Mutating a minibinder against HpaR

The target is HpaR, the homoprotocatechuate degradation operon regulator from Rhodobacterales.

Target sequence: MQDRNALAGLKPMNRTLPILLARARETLLYYWRPKLTEIGFTEQQWRVMRVVAENDRIDISSLTEATAMHMPSVTRILQVLEESGMVERKRDLRDSRRSWVRATQKAHDLMAECVEASNQIYGEIEQRFKPEKMEQLLDLLHEFSDLRPRDR

Starting minibinder sequence: SKLERLEREYEVFKDARERRGEISREELREAGRRVLAAYREIRPEIAARREARIAAGDPDDEEQEQDLFGDLRLLVVQAIRDEQKKAREAAQ

Predicted structure:
């Protein structure tokens, strides 16, 4: 019966990137959920804030690319981050048609609070997934991500 | 309705936050707890409505959905944390 089934020509879902990436993301969220809940952040909100804070300033287009999110989602999250005091918009002094997003001191202080939690989380992961494997995984994911052209 | 209750509680919380010197920290925390409790009561309904809109083919660009829980939780938790920090610094 399966020899006439189109599924016979496809990889099992548990050996495909879509399901494996989704499961890996859920694993990371399992470790981060207690801290994210404590500070009131979703993972997407945290991701946006982290990328903004890691750049001195960043425009929305670059932020959208760096977070791997859709523009409407990034825009909505920036509004909430701004209302909570985590980010601010700055107009480019040399080109008023451009605006930049920058993390506030409140955001940096909150991230400083999270350093110990981050270290504990990665320490727990390293008990079951050794650091050299993590570095290999990160390198491969980075390399795979470069398959996509930046401008589509 | 449960949605009307959530909207009412959120407006109460926003008003309390803007009147910050006029109410106690405990009153602000209680207003925030009421927002989160109201959200928990409607969360399954909101999730179901969002799934139905997506299944009906509503694109992300035309979406009317909002992640009420995530937005409300961030604002409430951070406002409470802000007031707790101000109280500790004033006591020093």

All structures and binding changes here are a computer's predictions, not experimental observations.

Q: Does the binder improve on the starting design if we mutate Gly21 to Asp, Gly32 to Ala, Tyr39 to Phe and Gln78 to His?

A: Yes, it is predicted to bind better. Only position 78, on binder helix 4, touches the target steadily. Gln78 hydrogen bonds to the backbone of target Ile39 and rests against Met86. Histidine keeps both interactions and also reaches target Phe41 and Leu110, so its flat ring may suit this hydrophobic patch. Meanwhile, binder Leu74 and Val77 lose their packing against target Gly40 and Ile39, respectively. The mutations arrive together, so none can take sole credit. All four are carried forward in the parent sequence, the best design so far.

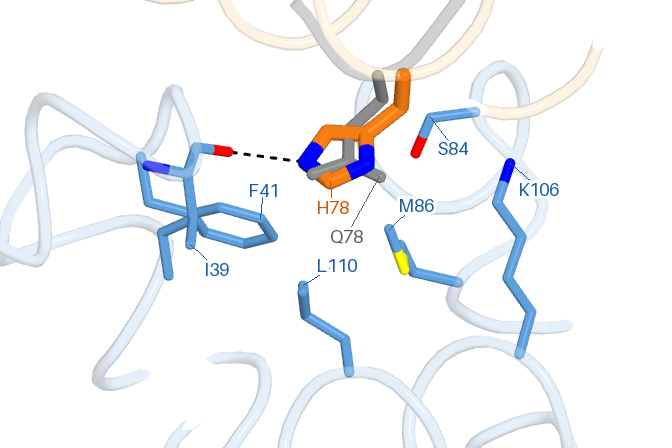
Gln78 to His near target Ile39, Phe41, Met86 and Leu110, with the old side chain gray, the new one orange and target residues blue. Here and below, any dashes link polar atoms that lie close in one sampled model; the text follows the consensus of the predictions, so the two can differ.

Q: How would you describe the impact of Lys14 to His, Asp67 to Glu, Asp71 to Tyr and Val77 to Leu?

A: Strongly negative, by prediction, and the variant cannot be placed reliably on the target. In the parent sequence, Asp67 and Asp71 form salt bridges with target Arg76, Lys14 pairs with target Glu83, and Val77 touches target Gly40. Tyrosine replaces a compact acid with a bulky neutral ring, a plausible source of trouble, though the other mutations may contribute.

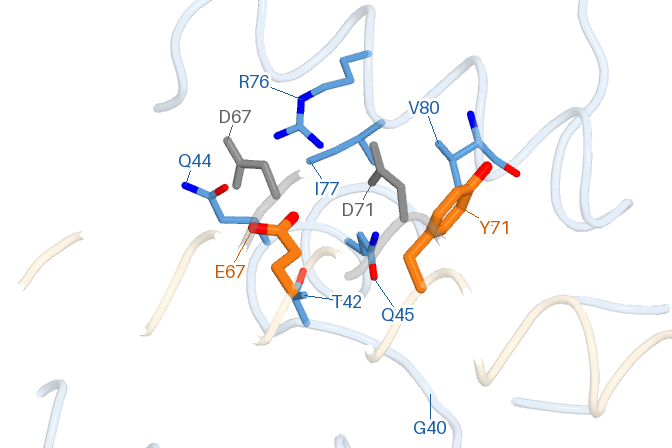
Asp71 to Tyr and Asp67 to Glu, overlaid on the parent pose near target Gln45, Arg76 and Val80.

Q: Is the combination of Tyr10 to Asn, Asp71 to Phe, Leu74 to Trp and Val77 to Lys neutral for binding?

A: No, it is computed to be highly detrimental, with no trustworthy bound structure. Binder Leu74 normally nestles against target Phe41, Gln45 and Val80, where tryptophan may be too large. Phenylalanine cannot reproduce Asp71's hydrogen bond to target Gln45 or its salt bridge. Tyr10's hydrogen bond to target Glu83 and Val77's packing are also at risk.

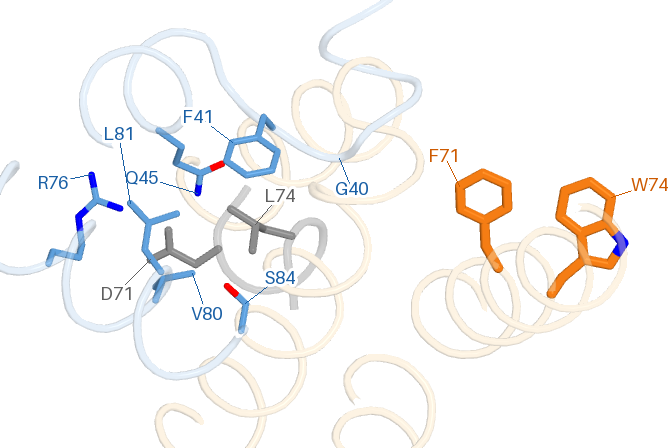
Leu74 to Trp and Asp71 to Phe, overlaid on the parent pose near target Phe41, Gln45, Arg76 and Val80.

Q: Does His78 to Met help or hurt?

A: It hurts predicted binding. Methionine still touches target Met86 and Leu110 and adds Ser84, but gives up Phe41 and the hydrogen bond to the Ile39 backbone. Binder Leu74 and Val77 regain their earlier packing, apparently without making up the difference. The inference is that position 78 benefits from a side chain that can donate a hydrogen bond as well as pack.

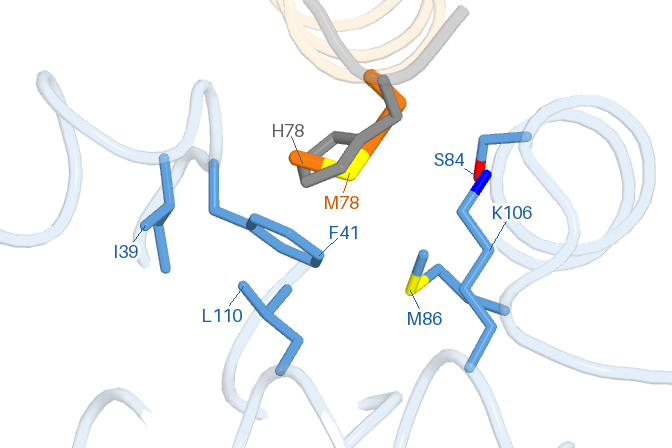
His78 to Met among target Ile39, Phe41, Ser84, Met86 and Leu110.

Q: If we mutate Asp71 to Pro, does binding suffer?

A: Yes, it is expected to suffer. Proline keeps the contact with target Val80 but loses the hydrogen bond to Gln45 and the salt bridge to Arg76. Binder Asp67 also stops packing against that arginine. The missing polar interactions probably matter, and proline, which lacks a backbone amide hydrogen, may strain helix 4 as well.

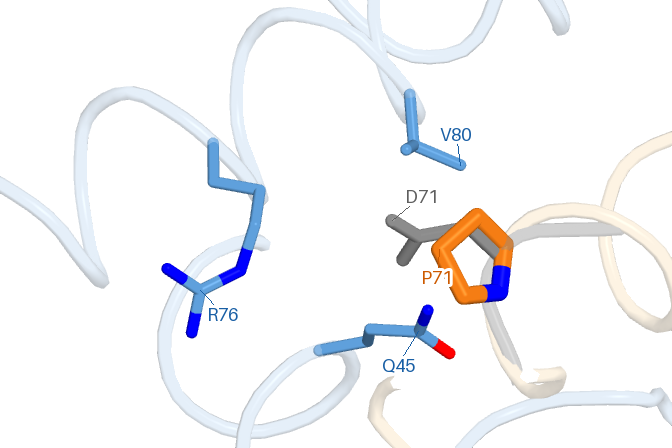
Asp71 to Pro beside target Gln45, Arg76 and Val80.

Q: Consider Arg81 to Tyr. Does it raise, lower or preserve binding?

A: It lowers predicted binding sharply, leaving the binder's placement uncertain. Arg81, on helix 4, forms a salt bridge with target Glu113 that neutral tyrosine cannot make. Because this mutation comes alone, it shows that the position is sensitive, though the ring's bulk could matter alongside the lost charge.

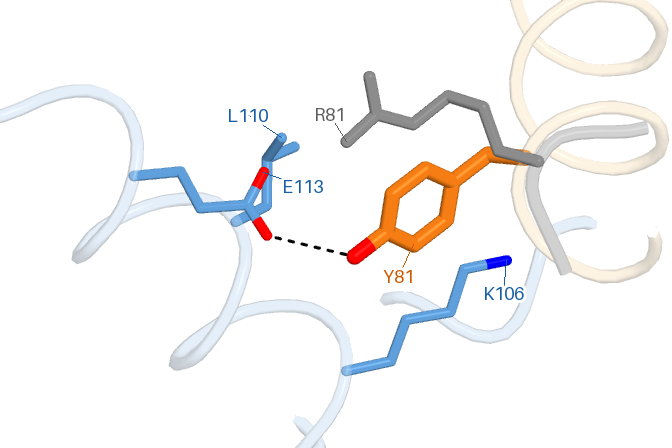
Arg81 to Tyr near target Lys106, Leu110 and Glu113.

Q: Is a variant with Tyr10 to Phe, Asp67 to Phe, Asp71 to Thr and Leu74 to Tyr a better binder than the parent sequence?

A: No, it is modelled as far poorer, and no dependable complex emerges. The acids facing target Arg76 are gone, as is the hydroxyl that Tyr10 offers target Glu83. Tyrosine at 74 may also crowd the space leucine fills. These effects cannot be separated here.

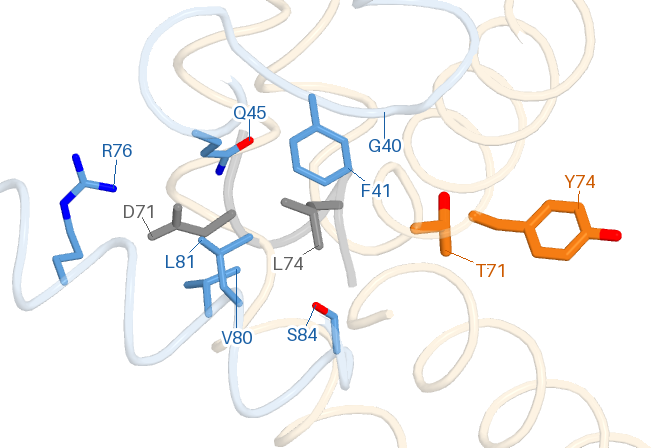
Leu74 to Tyr and Asp71 to Thr, overlaid on the parent pose near target Phe41, Gln45, Arg76 and Val80.

Q: What is the impact of Asp67 to Trp, Arg73 to Lys, Leu75 to Asn and His78 to Pro?

A: Most likely very negative, according to a prediction that settles on no convincing arrangement. All four lie on helix 4. Arg73 ordinarily leans on target Gly40, and Leu75 on target Val80, Glu83 and Ser84. Lysine is a conservative replacement, but asparagine offers less hydrophobic surface, tryptophan forfeits a salt bridge to target Arg76, and proline removes the histidine ring and may kink the helix.

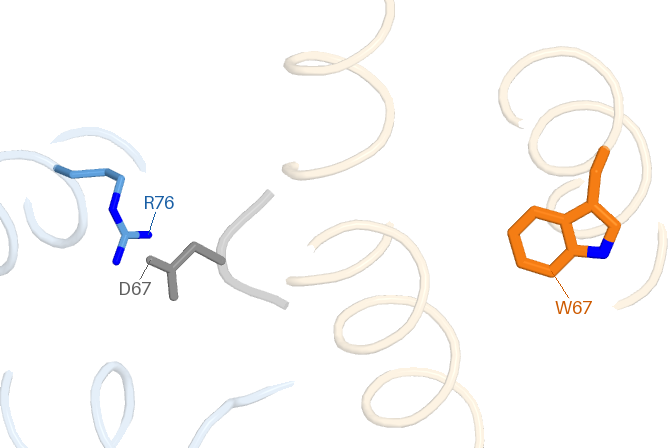
Asp67 to Trp, overlaid on the parent pose beside target Arg76.

Q: Is Glu41 to Ala a neutral change as far as binding goes?

A: No, it is predicted to be beneficial. Neither residue at this position on binder helix 2 makes lasting contact with the target, so contacts do not explain the gain. Alanine favors helices and might steady the binder's fold, but that is conjecture. Ala41 joins the parent sequence.

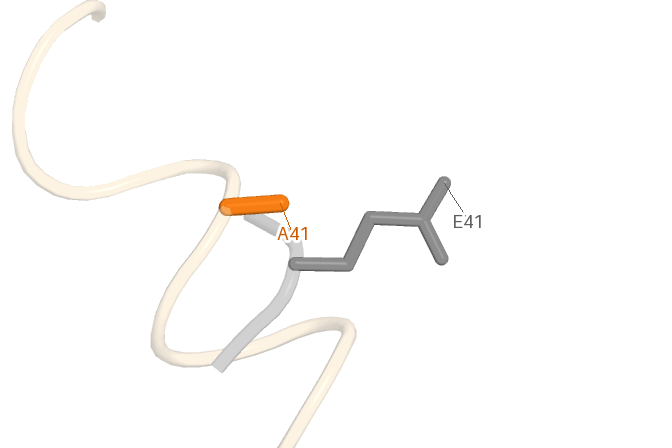
Glu41 to Ala, with no target residue close enough to draw.

Q: Taken together, do Tyr10 to Phe, Asp71 to Ala, Leu74 to Ala and Leu75 to Lys help or hurt?

A: They hurt badly in the calculation, which yields no reliable binding geometry. The alanines strip away Asp71's polar group and most of the Leu74 side chain that meets target Phe41, Gln45 and Val80. Tyr10 loses its hydroxyl too. Lys75 might in principle pair with target Glu83, but it also brings a charge toward hydrophobic Val80.

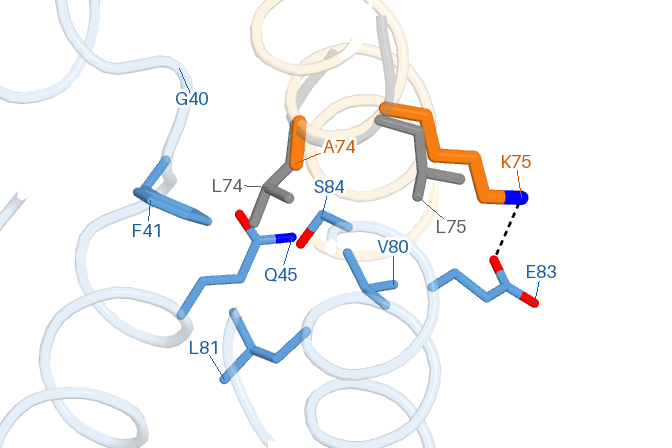
Leu74 to Ala and Leu75 to Lys near target Phe41, Gln45, Val80 and Glu83.

Q: If we mutate Lys14 to Arg, Leu74 to Ser, His78 to Arg and Arg81 to Gln, does binding suffer?

A: Yes, predicted binding suffers greatly, and the complex is too uncertain to reveal new contacts. Serine is small and polar where leucine supplies packing, arginine at 78 puts a charge by target Phe41, Met86 and Leu110, and glutamine cannot form the salt bridge to target Glu113. Any of these could contribute, while position 14 at least stays positive.

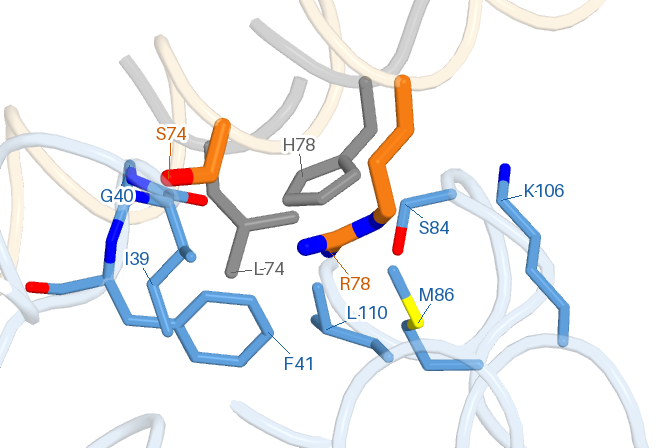
His78 to Arg and Leu74 to Ser, overlaid on the parent pose near target Ile39, Phe41, Met86 and Leu110.

Q: Consider Arg50 to Gln. Does it raise, lower or preserve binding?

A: It raises predicted binding greatly. Arg50, on binder helix 3, sits near target Arg33, another positive charge. Glutamine makes no persistent target contact, so the benefit plausibly comes from relieving repulsion. Target Glu83 also changes partners: it leaves Tyr10 and Lys14 of binder helix 1, forms salt bridges with Arg49 and Arg53 of helix 3, and packs against binder Ile46. Binder Leu75 loses contact with target Ser84. Gln50 enters the parent sequence.

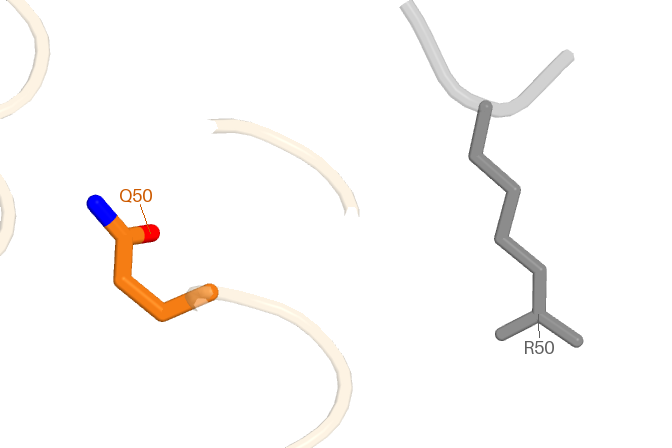
Arg50 to Gln, with the previous binder overlaid on the new pose and no target residue close enough to draw.

Q: Is the Gly70 to Asn variant a better binder than the parent sequence?

A: No, they are predicted to be on par. Gly70, on helix 4, hydrogen bonds through its backbone to target Gln45. Asparagine instead rests against target Thr42, and binder Arg73 loses its hydrogen bond to the backbone of target Phe41. Gain and losses may roughly cancel, and Gly70 stays.

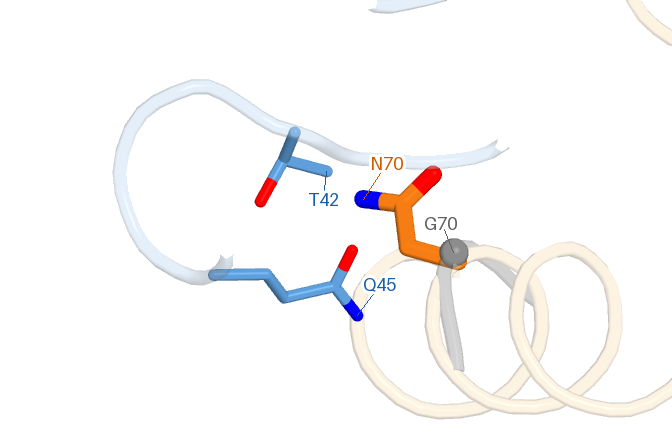
Gly70 to Asn beside target Thr42 and Gln45.

Q: How would you describe the impact of Lys14 to Asn?

A: Most likely negligible, as computed. Lys14 now lies against target Thr37, which the shorter asparagine only grazes. With target Glu83 engaged by helix 3, this lysine has no salt bridge to the target to lose, and its packing seems to add little. The mutation is not kept.

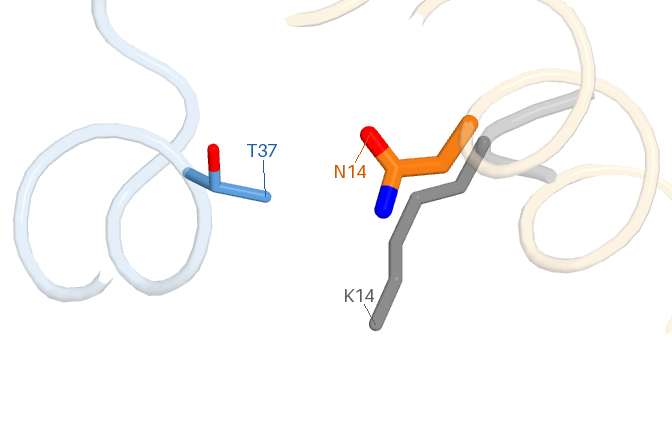
Lys14 to Asn beside target Thr37.

Q: Is Glu18 to Leu a neutral change for binding?

A: Yes, it is predicted to be neutral. Glu18, on helix 1, only brushes target Thr37, and leucine makes no stable contact, so there seems little to lose or gain. The parent sequence stays as it is.

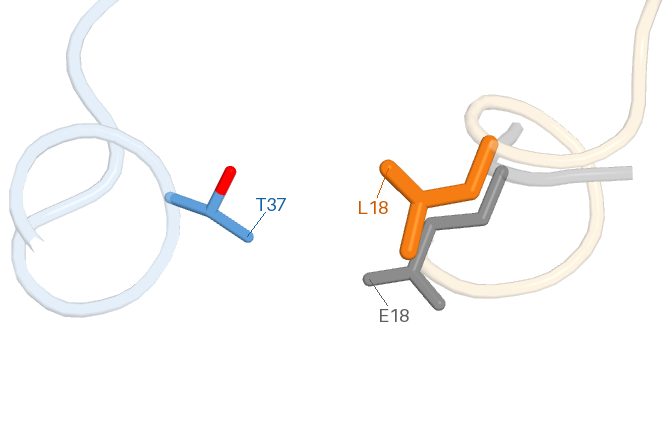
Glu18 to Leu near target Thr37.

The best design overall carries Gly21 to Asp, Gly32 to Ala, Tyr39 to Phe, Glu41 to Ala, Arg50 to Gln and Gln78 to His. It is predicted to bind far better than the starting design, with a confidently modelled interface.

Final sequence: SKLERLEREYEVFKDARERRDEISREELREAARRVLAAFRAIRPEIAARQEARIAAGDPDDEEQEQDLFGDLRLLVVHAIRDEQKKAREAAQ

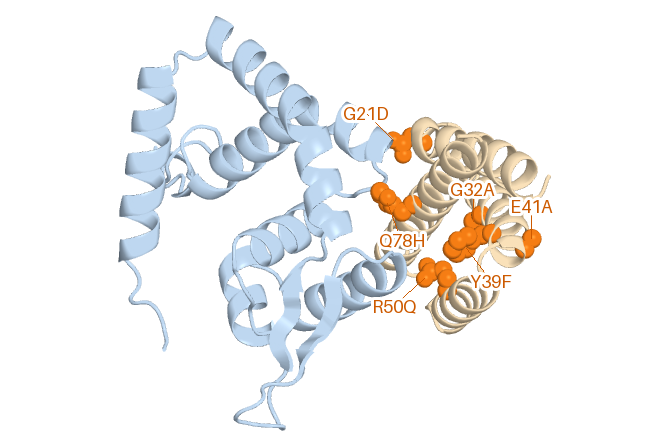
The final complex, with the target pale blue, the binder pale orange and side chains that differ from the start as orange spheres.

The predictions favor a binder whose helix 4 lays a hydrophobic center between charged flanks. Leu74, Leu75 and Val77 cover the target surface around Ile39, Gly40, Phe41 and Val80, while His78 combines ring packing with a hydrogen bond to the target backbone. On one flank, Asp67 and Asp71 meet target Arg76. On the other, Arg81 pairs with target Glu113 and Asp82 with target Lys106. Single mutations support keeping Asp71, His78 and Arg81, whereas the case for the rest comes from contacts or combined mutations.

On helix 3, the predictions favor neutral glutamine at 50, with Ile46, Arg49 and Arg53 engaging target Glu83. They also favor alanine at binder position 41, and tolerate the mutations tried at 14, 18 and 70. They argue against positive charge near target Arg33, proline in helix 4 and loss of that helix's salt bridges, and, less directly, against replacing Leu74 with anything much larger or smaller.